# Shaping a minibinder for a ClbS/DfsB family protein

The surface this binder covers is built from helices and neighboring loops, with tryptophans, histidines and aliphatic side chains lying among charged ones. It belongs to a ClbS/DfsB family four-helix bundle protein from Chloroflexota.

Target sequence: MDKANVLEKMQAERAKLDGLLATLSAEQMCQTTLENEWSVKDVLAHIAVWERRCVGWIQAGLRGEKPDKPEQGYTWEDLVTLNEKTFLENRGRTLNDVQADSRLAYQQLLEQVQALSEDDITNPQRFPWTKRHGLVPYIAANSYEHYQEHFAQIHKWLADEMMQA

The starting minibinder, 63 residues long: MFFYHRFIFFYLEKGDDDDDDDSEDDIFERIAERILSVFAKKGLFDEIIRFRFWFSSYMRRRR

In silico complex, binder last:
Amino acid sequence: MDKANVLEKMQAERAKLDGLLATLSAEQMCQTTLENEWSVKDVLAHIAVWERRCVGWIQAGLRGEKPDKPEQGYTWEDLVTLNEKTFLENRGRTLNDVQADSRLAYQQLLEQVQALSEDDITNPQRFPWTKRHGLVPYIAANSYEHYQEHFAQIHKWLADEMMQA
Amino acid sequence: MFFYHRFIFFYLEKGDDDDDDDSEDDIFERIAERILSVFAKKGLFDEIIRFRFWFSSYMRRRR
């Protein structure tokens, strides 16, 4: 997959998610009726944290460093704990602050990917910390695949809420 | 919760084993078993049930 295709998918899937979010009232976005008492606001903060982690991993790679993944002091087996920690840290933020941060975090990741060369994107040996996979699966997992997953979650939640009306 | 996001990173970050010759389905099944083991160690039994349903559906959809 080349740089243009990655950028196209990032923009298309983000626009799809944003289109769904635009149908929600502020009250709906703050209801804590998603799984495990999350709200749509909490999901937005969660996505933004992962977008910024991805930016950090790319920037470390550009400096010739091995990024700390998923985060300093955490392993991939700690994801339940890590996601809960960031959920609790961000839950008290206002909807307006989270929405602004959501837009900014997405733009930062998009701009980071735009600044990468074609070789940075397509050469699986460019960043050794990506092993044989190259950078694209890491970008995808923190952008268009993540947007798709939460789109499905929110869409199902809305359908379930309407069934109870 | 976030089953795909967890699954894909376990796949991307799997160790440097010499069994990379296995089929993609076999690799995916082993990743799923690793995730279920983590849930079991943490006593997250509802997550085990939900992940199994999610994973069966995921494997069907990617055809």

Every structure here is computed, and every gain, loss or lack of change in binding is an estimate rather than a measurement. Each candidate adds one mutation to the working design, the best design so far, and is compared with it.

## Helix 1 and helix 2 beside the target's Trp76 to Val80 stretch

What does R6L do in helix 1, where the binder's Arg6 rests against the target's Leu79? It is predicted to improve binding and enters the working design. Leu6 keeps that contact, and a nonpolar side chain probably suits this greasy neighbor better than a charged one. Elsewhere, binder Lys42 gains a salt bridge to target Asp78, while binder Met1 leaves target Trp38.

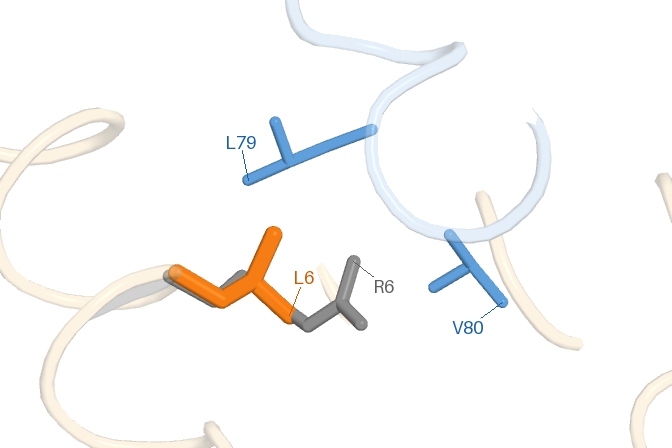
R6L is shown with the old side chain in gray, the new one in orange, and target residues Leu79 and Val80 in blue. Each close-up shows one of several predicted models, with close polar atoms joined by dashes; the text goes by what most predictions agree on, which may be fewer bonds.

The binder's Glu13 forms a salt bridge with target Lys69, leans on target Trp76 and hydrogen-bonds to target Tyr138. What happens when E13Q removes its charge? This candidate is predicted to impair binding, so Glu13 stays. Gln13 touches and hydrogen-bonds to Trp76 but loses Lys69 and Tyr138. A similar shape apparently cannot stand in for the carboxylate, though binder Lys42 also loses its new salt bridge.

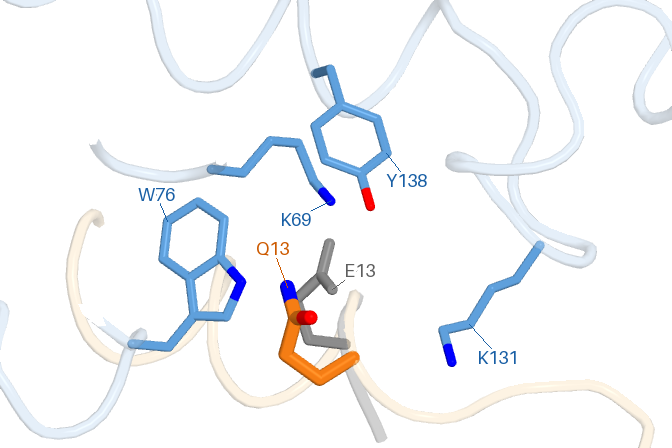
E13Q is shown with target residues Lys69, Trp76, Lys131 and Tyr138.

In helix 2, binder Phe39 lies against target Val80. How does F39Y, which adds a hydroxyl, fare? Predicted binding is about the same, and the working design keeps Phe39. Tyr39 still meets Val80, suggesting that either ring serves, while contacts elsewhere are both gained and lost.

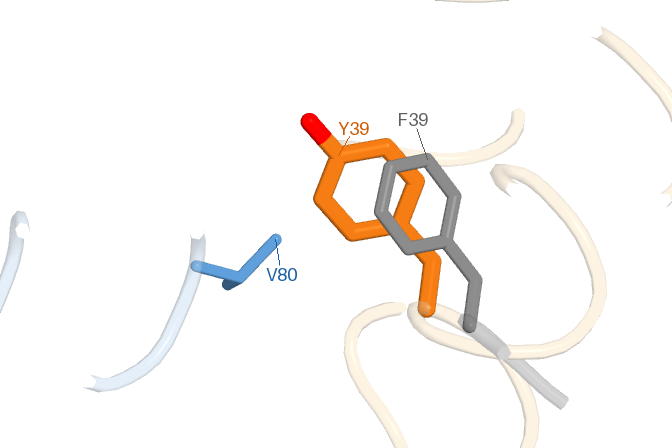
F39Y is shown beside target Val80.

## Helix 1 and the target's aromatic residues

Binder Phe9 touches the target's Trp57, Trp76, Tyr138, Ala141 and Asn142. What follows when F9L puts a smaller side chain there? The mutation is predicted to improve binding and is carried forward. Leu9 sits against target Trp50 and Leu79 instead. It may fit the space more comfortably than the rigid ring, so a longer roll of neighbors need not mean a better interface.

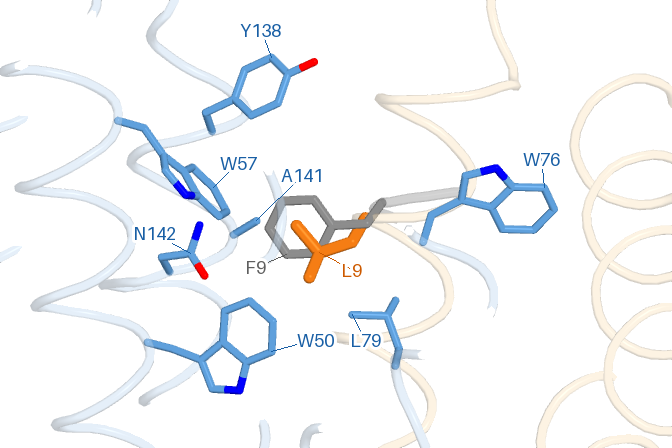
F9L is shown among target residues including Trp50, Trp57, Trp76, Leu79 and Tyr138.

What about K14F, at a position where binder Lys14 now lies along target Trp76? Binding is predicted to improve, and Phe14 joins Leu6 and Leu9 in the working design. The partner is still Trp76, so the gain plausibly comes from the kind of contact: a phenyl ring offers tryptophan a broad nonpolar face, with no charge to keep hydrated.

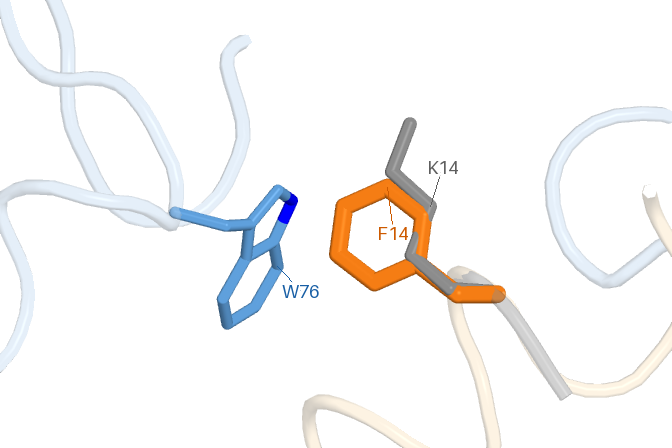
K14F is shown next to target Trp76.

Binder Leu9 now nestles against target Trp50 and Trp76. How does this site respond to the long, charged side chain of L9R? The candidate is predicted to impair binding, and Leu9 remains. Arg9 keeps both tryptophans, reaches target Leu79, and hydrogen-bonds to target Asn142 and the backbone of target Ala141. However, binder His5 loses its hold on target Asn142 and His146, and binder Phe3 loses its backbone hydrogen bond to target Glu149. The new bonds probably do not repay the cost of burying a charge and unsettling these neighbors.

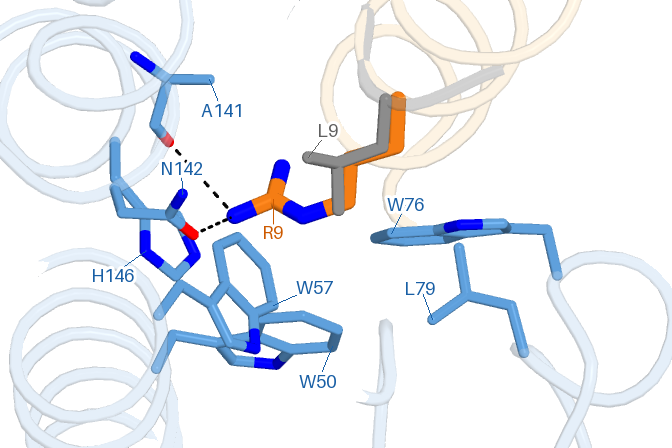
L9R is shown with target residues including Trp50, Trp76, Ala141, Asn142 and His146.

## The acidic loop and its flanking helices

Does D21G matter, given that Asp21 sits in the binder's acidic loop without lasting contact with the target? It leaves predicted binding essentially unchanged and is not kept. Gly21 finds no regular partner either, which likely explains the indifference.

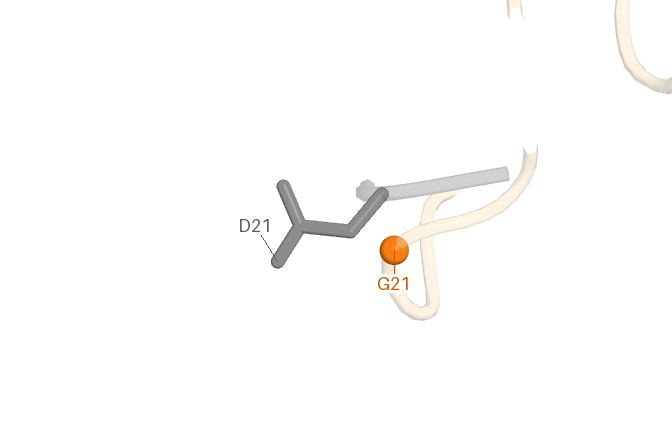
D21G is shown with no target residue near enough to draw.

Binder Leu12, in helix 1, fits against target His133, Pro137 and Tyr138, with backbone hydrogen bonds to His133 and Tyr138. What does L12T do here? It is predicted to impair binding and is set aside. Thr12 still touches Pro137 and Tyr138, but those backbone bonds disappear, and both it and binder Tyr11 part from His133. Binder Phe3 also loses its bond to target Glu149. Leucine's longer, nonpolar side chain may seat this part of the helix so that its backbone can bond.

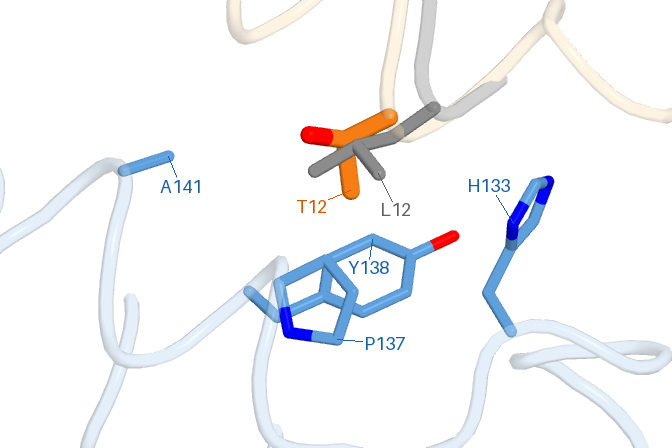
L12T is shown with target His133, Pro137, Tyr138 and Ala141.

What comes of K41R in helix 2, where binder Lys41 forms a salt bridge with target Glu77? The predicted effect is neutral, so Lys41 stays. Arg41 makes the same bridge, suggesting that either positive group will do.

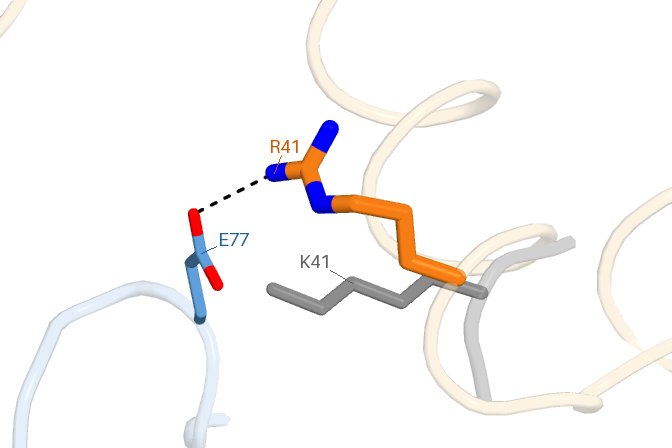
K41R is shown beside target Glu77.

Binder Ser23, back in the loop, has no stable partner on the target. Does the extra methyl group of S23T make a difference? Computed binding holds about level, and Ser23 is retained. Thr23 is just as unengaged, so the methyl presumably has nothing on the target to act on.

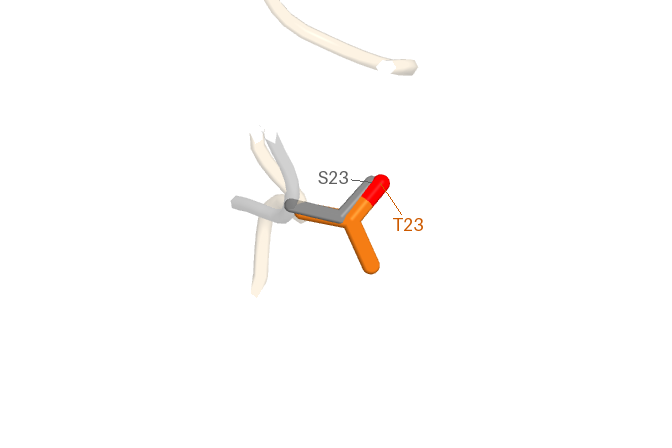
S23T is shown without target residues, as none lies close enough.

## Around the target's Leu79, Val80 and Lys69

Binder Leu6 rests on target Leu79. What happens when L6F enlarges it? Binding is predicted to stay much the same, and the working design keeps Leu6. Phe6 reaches target Val80 as well as Leu79. Taken with R6L, this suggests that nonpolar character matters here more than extra bulk.

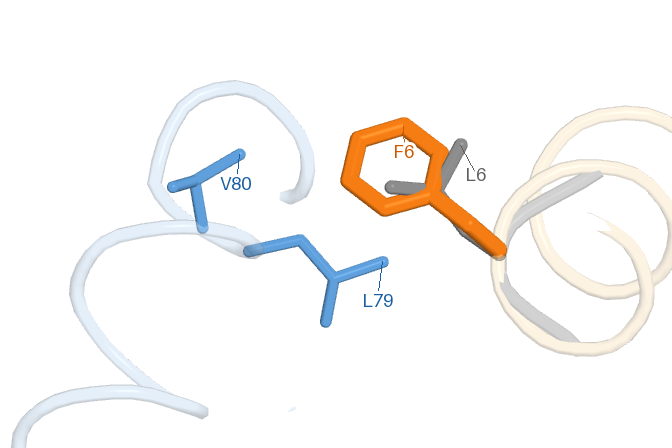
L6F is shown with target Leu79 and Val80.

Binder Glu13 now has a backbone hydrogen bond to target Lys131, alongside its contacts with target Lys69, Trp76 and Tyr138. How does E13P fare? Proline is predicted to impair binding and is not adopted. Pro13 retains only Trp76, while binder Phe14 slips off that ring and binder Val38 and Lys41 lose target Glu77. The missing carboxylate is a likely cause, and proline, which lacks a backbone NH, may also distort the helix.

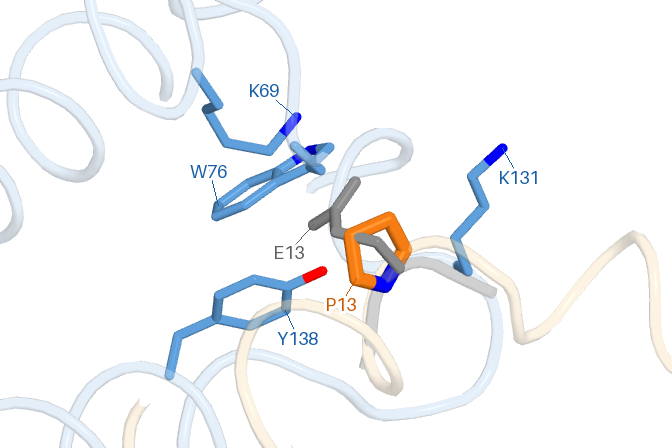
E13P is shown amid target Lys69, Trp76, Lys131 and Tyr138.

What if F39R replaces the ring of binder Phe39, which lies against target Val80, with a charged chain? This is predicted to impair binding severely, so Phe39 stays. Arg39 still touches Val80, but binder Tyr4 loses target Glu145, hydrogen bond included, and binder Lys41 loses its bridge to target Glu77. The local contact does not explain so large a drop. Since tyrosine is tolerated, an aromatic ring here may help hold the binder's helices in place.

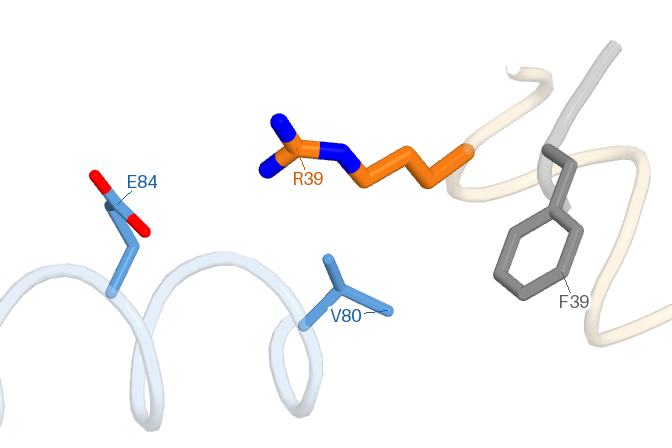
F39R is shown with target Val80 and Glu84.

## Near the target's Lys131 to His133 loop

What does reversing a charge with E13R do, where binder Glu13 engages target Lys69, Trp76, Lys131 and Tyr138? The reversal is predicted to impair binding, and the working design is unchanged. Arg13 stays against Trp76 but gives up the salt bridge and hydrogen bonds, and its positive charge lands near that of Lys131. Repulsion probably adds to the cost of losing the carboxylate.

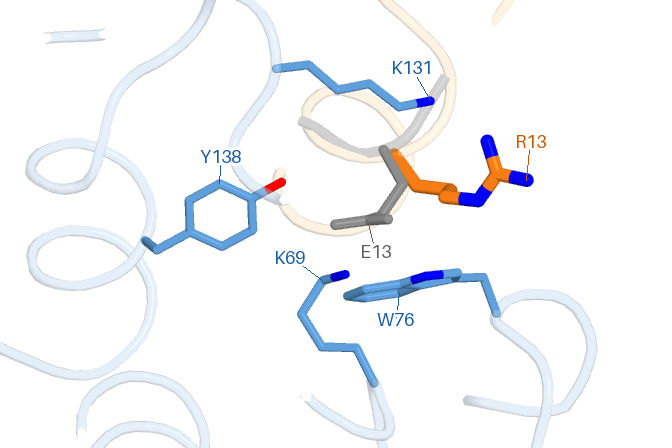
E13R is shown near target Lys69, Trp76, Lys131 and Tyr138.

In the binder's loop, Asp16 lies against target Arg132, forming a salt bridge with it and a hydrogen bond to its backbone. What happens when D16G removes the side chain? Predicted binding hardly moves, and Asp16 is kept. Gly16 only grazes target Arg132 and His133, and binder Glu13 loses its hydrogen bond to target Tyr138. These losses leave the neutral result unexplained, though salt bridges in mobile, water-exposed loops often contribute little.

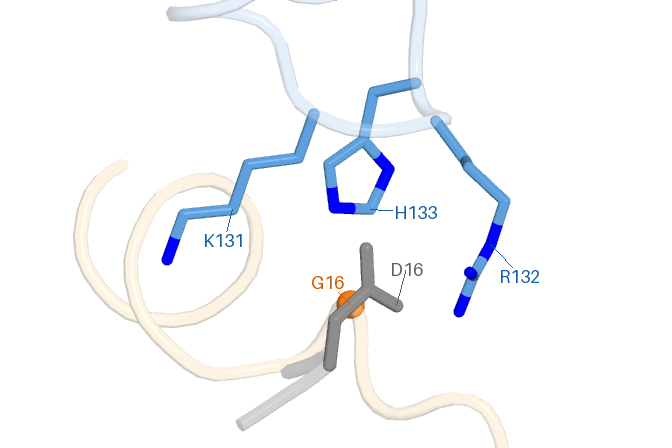
D16G is shown with target Lys131, Arg132 and His133.

How does the nonpolar side chain of E13I compare with binder Glu13 and its links to target Lys69, Trp76, Lys131 and Tyr138? It is predicted to impair binding, so glutamate remains. Ile13 touches Trp76 and Tyr138 but makes none of the polar links, and binder Lys41 loses its bridge to target Glu77. Every replacement tried at position 13 loses the Lys69 salt bridge, which points to that charge pair as the likely common factor.

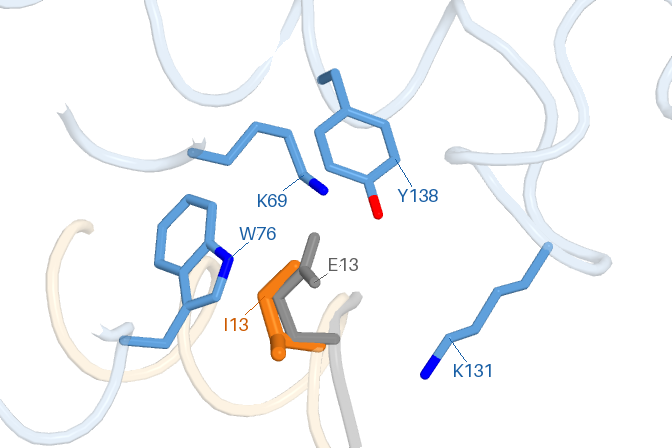
E13I is shown alongside target Lys69, Trp76, Lys131 and Tyr138.

## The whole interface

The best design overall carries R6L, F9L and K14F, which together are predicted to improve binding greatly over the start. Its interface is modelled with confidence.

Final sequence: MFFYHLFILFYLEFGDDDDDDDSEDDIFERIAERILSVFAKKGLFDEIIRFRFWFSSYMRRRR

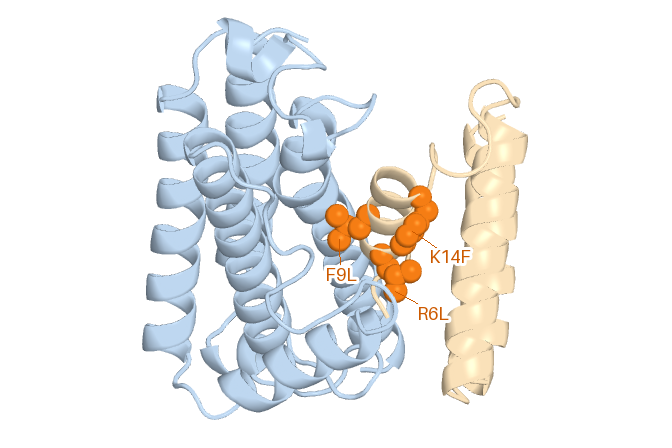
The final complex is shown with the target in pale blue, the binder in pale orange, and the side chains changed by R6L, F9L and K14F as orange spheres.

The predictions favor a binder whose helix 1 presents nonpolar side chains to the target's Trp50, Trp76 and Leu79: leucine or phenylalanine at position 6, leucine at 9 and phenylalanine at 14. They also favor binder Leu12 against target His133, Pro137 and Tyr138, and binder Glu13 paired with target Lys69. The start of that helix bonds to target Asn142, Glu145 and Glu149 in the model, though no candidate tests it directly.

In helix 2, the predictions favor an aromatic ring at position 39, beside target Val80, and accept lysine or arginine at 41, facing target Glu77. The mutations tried at binder loop positions 16, 21 and 23 make little difference. For predicted binding, the choices to avoid are arginine at 6, 9 and especially 39, threonine at 12, and giving up the negative charge at 13.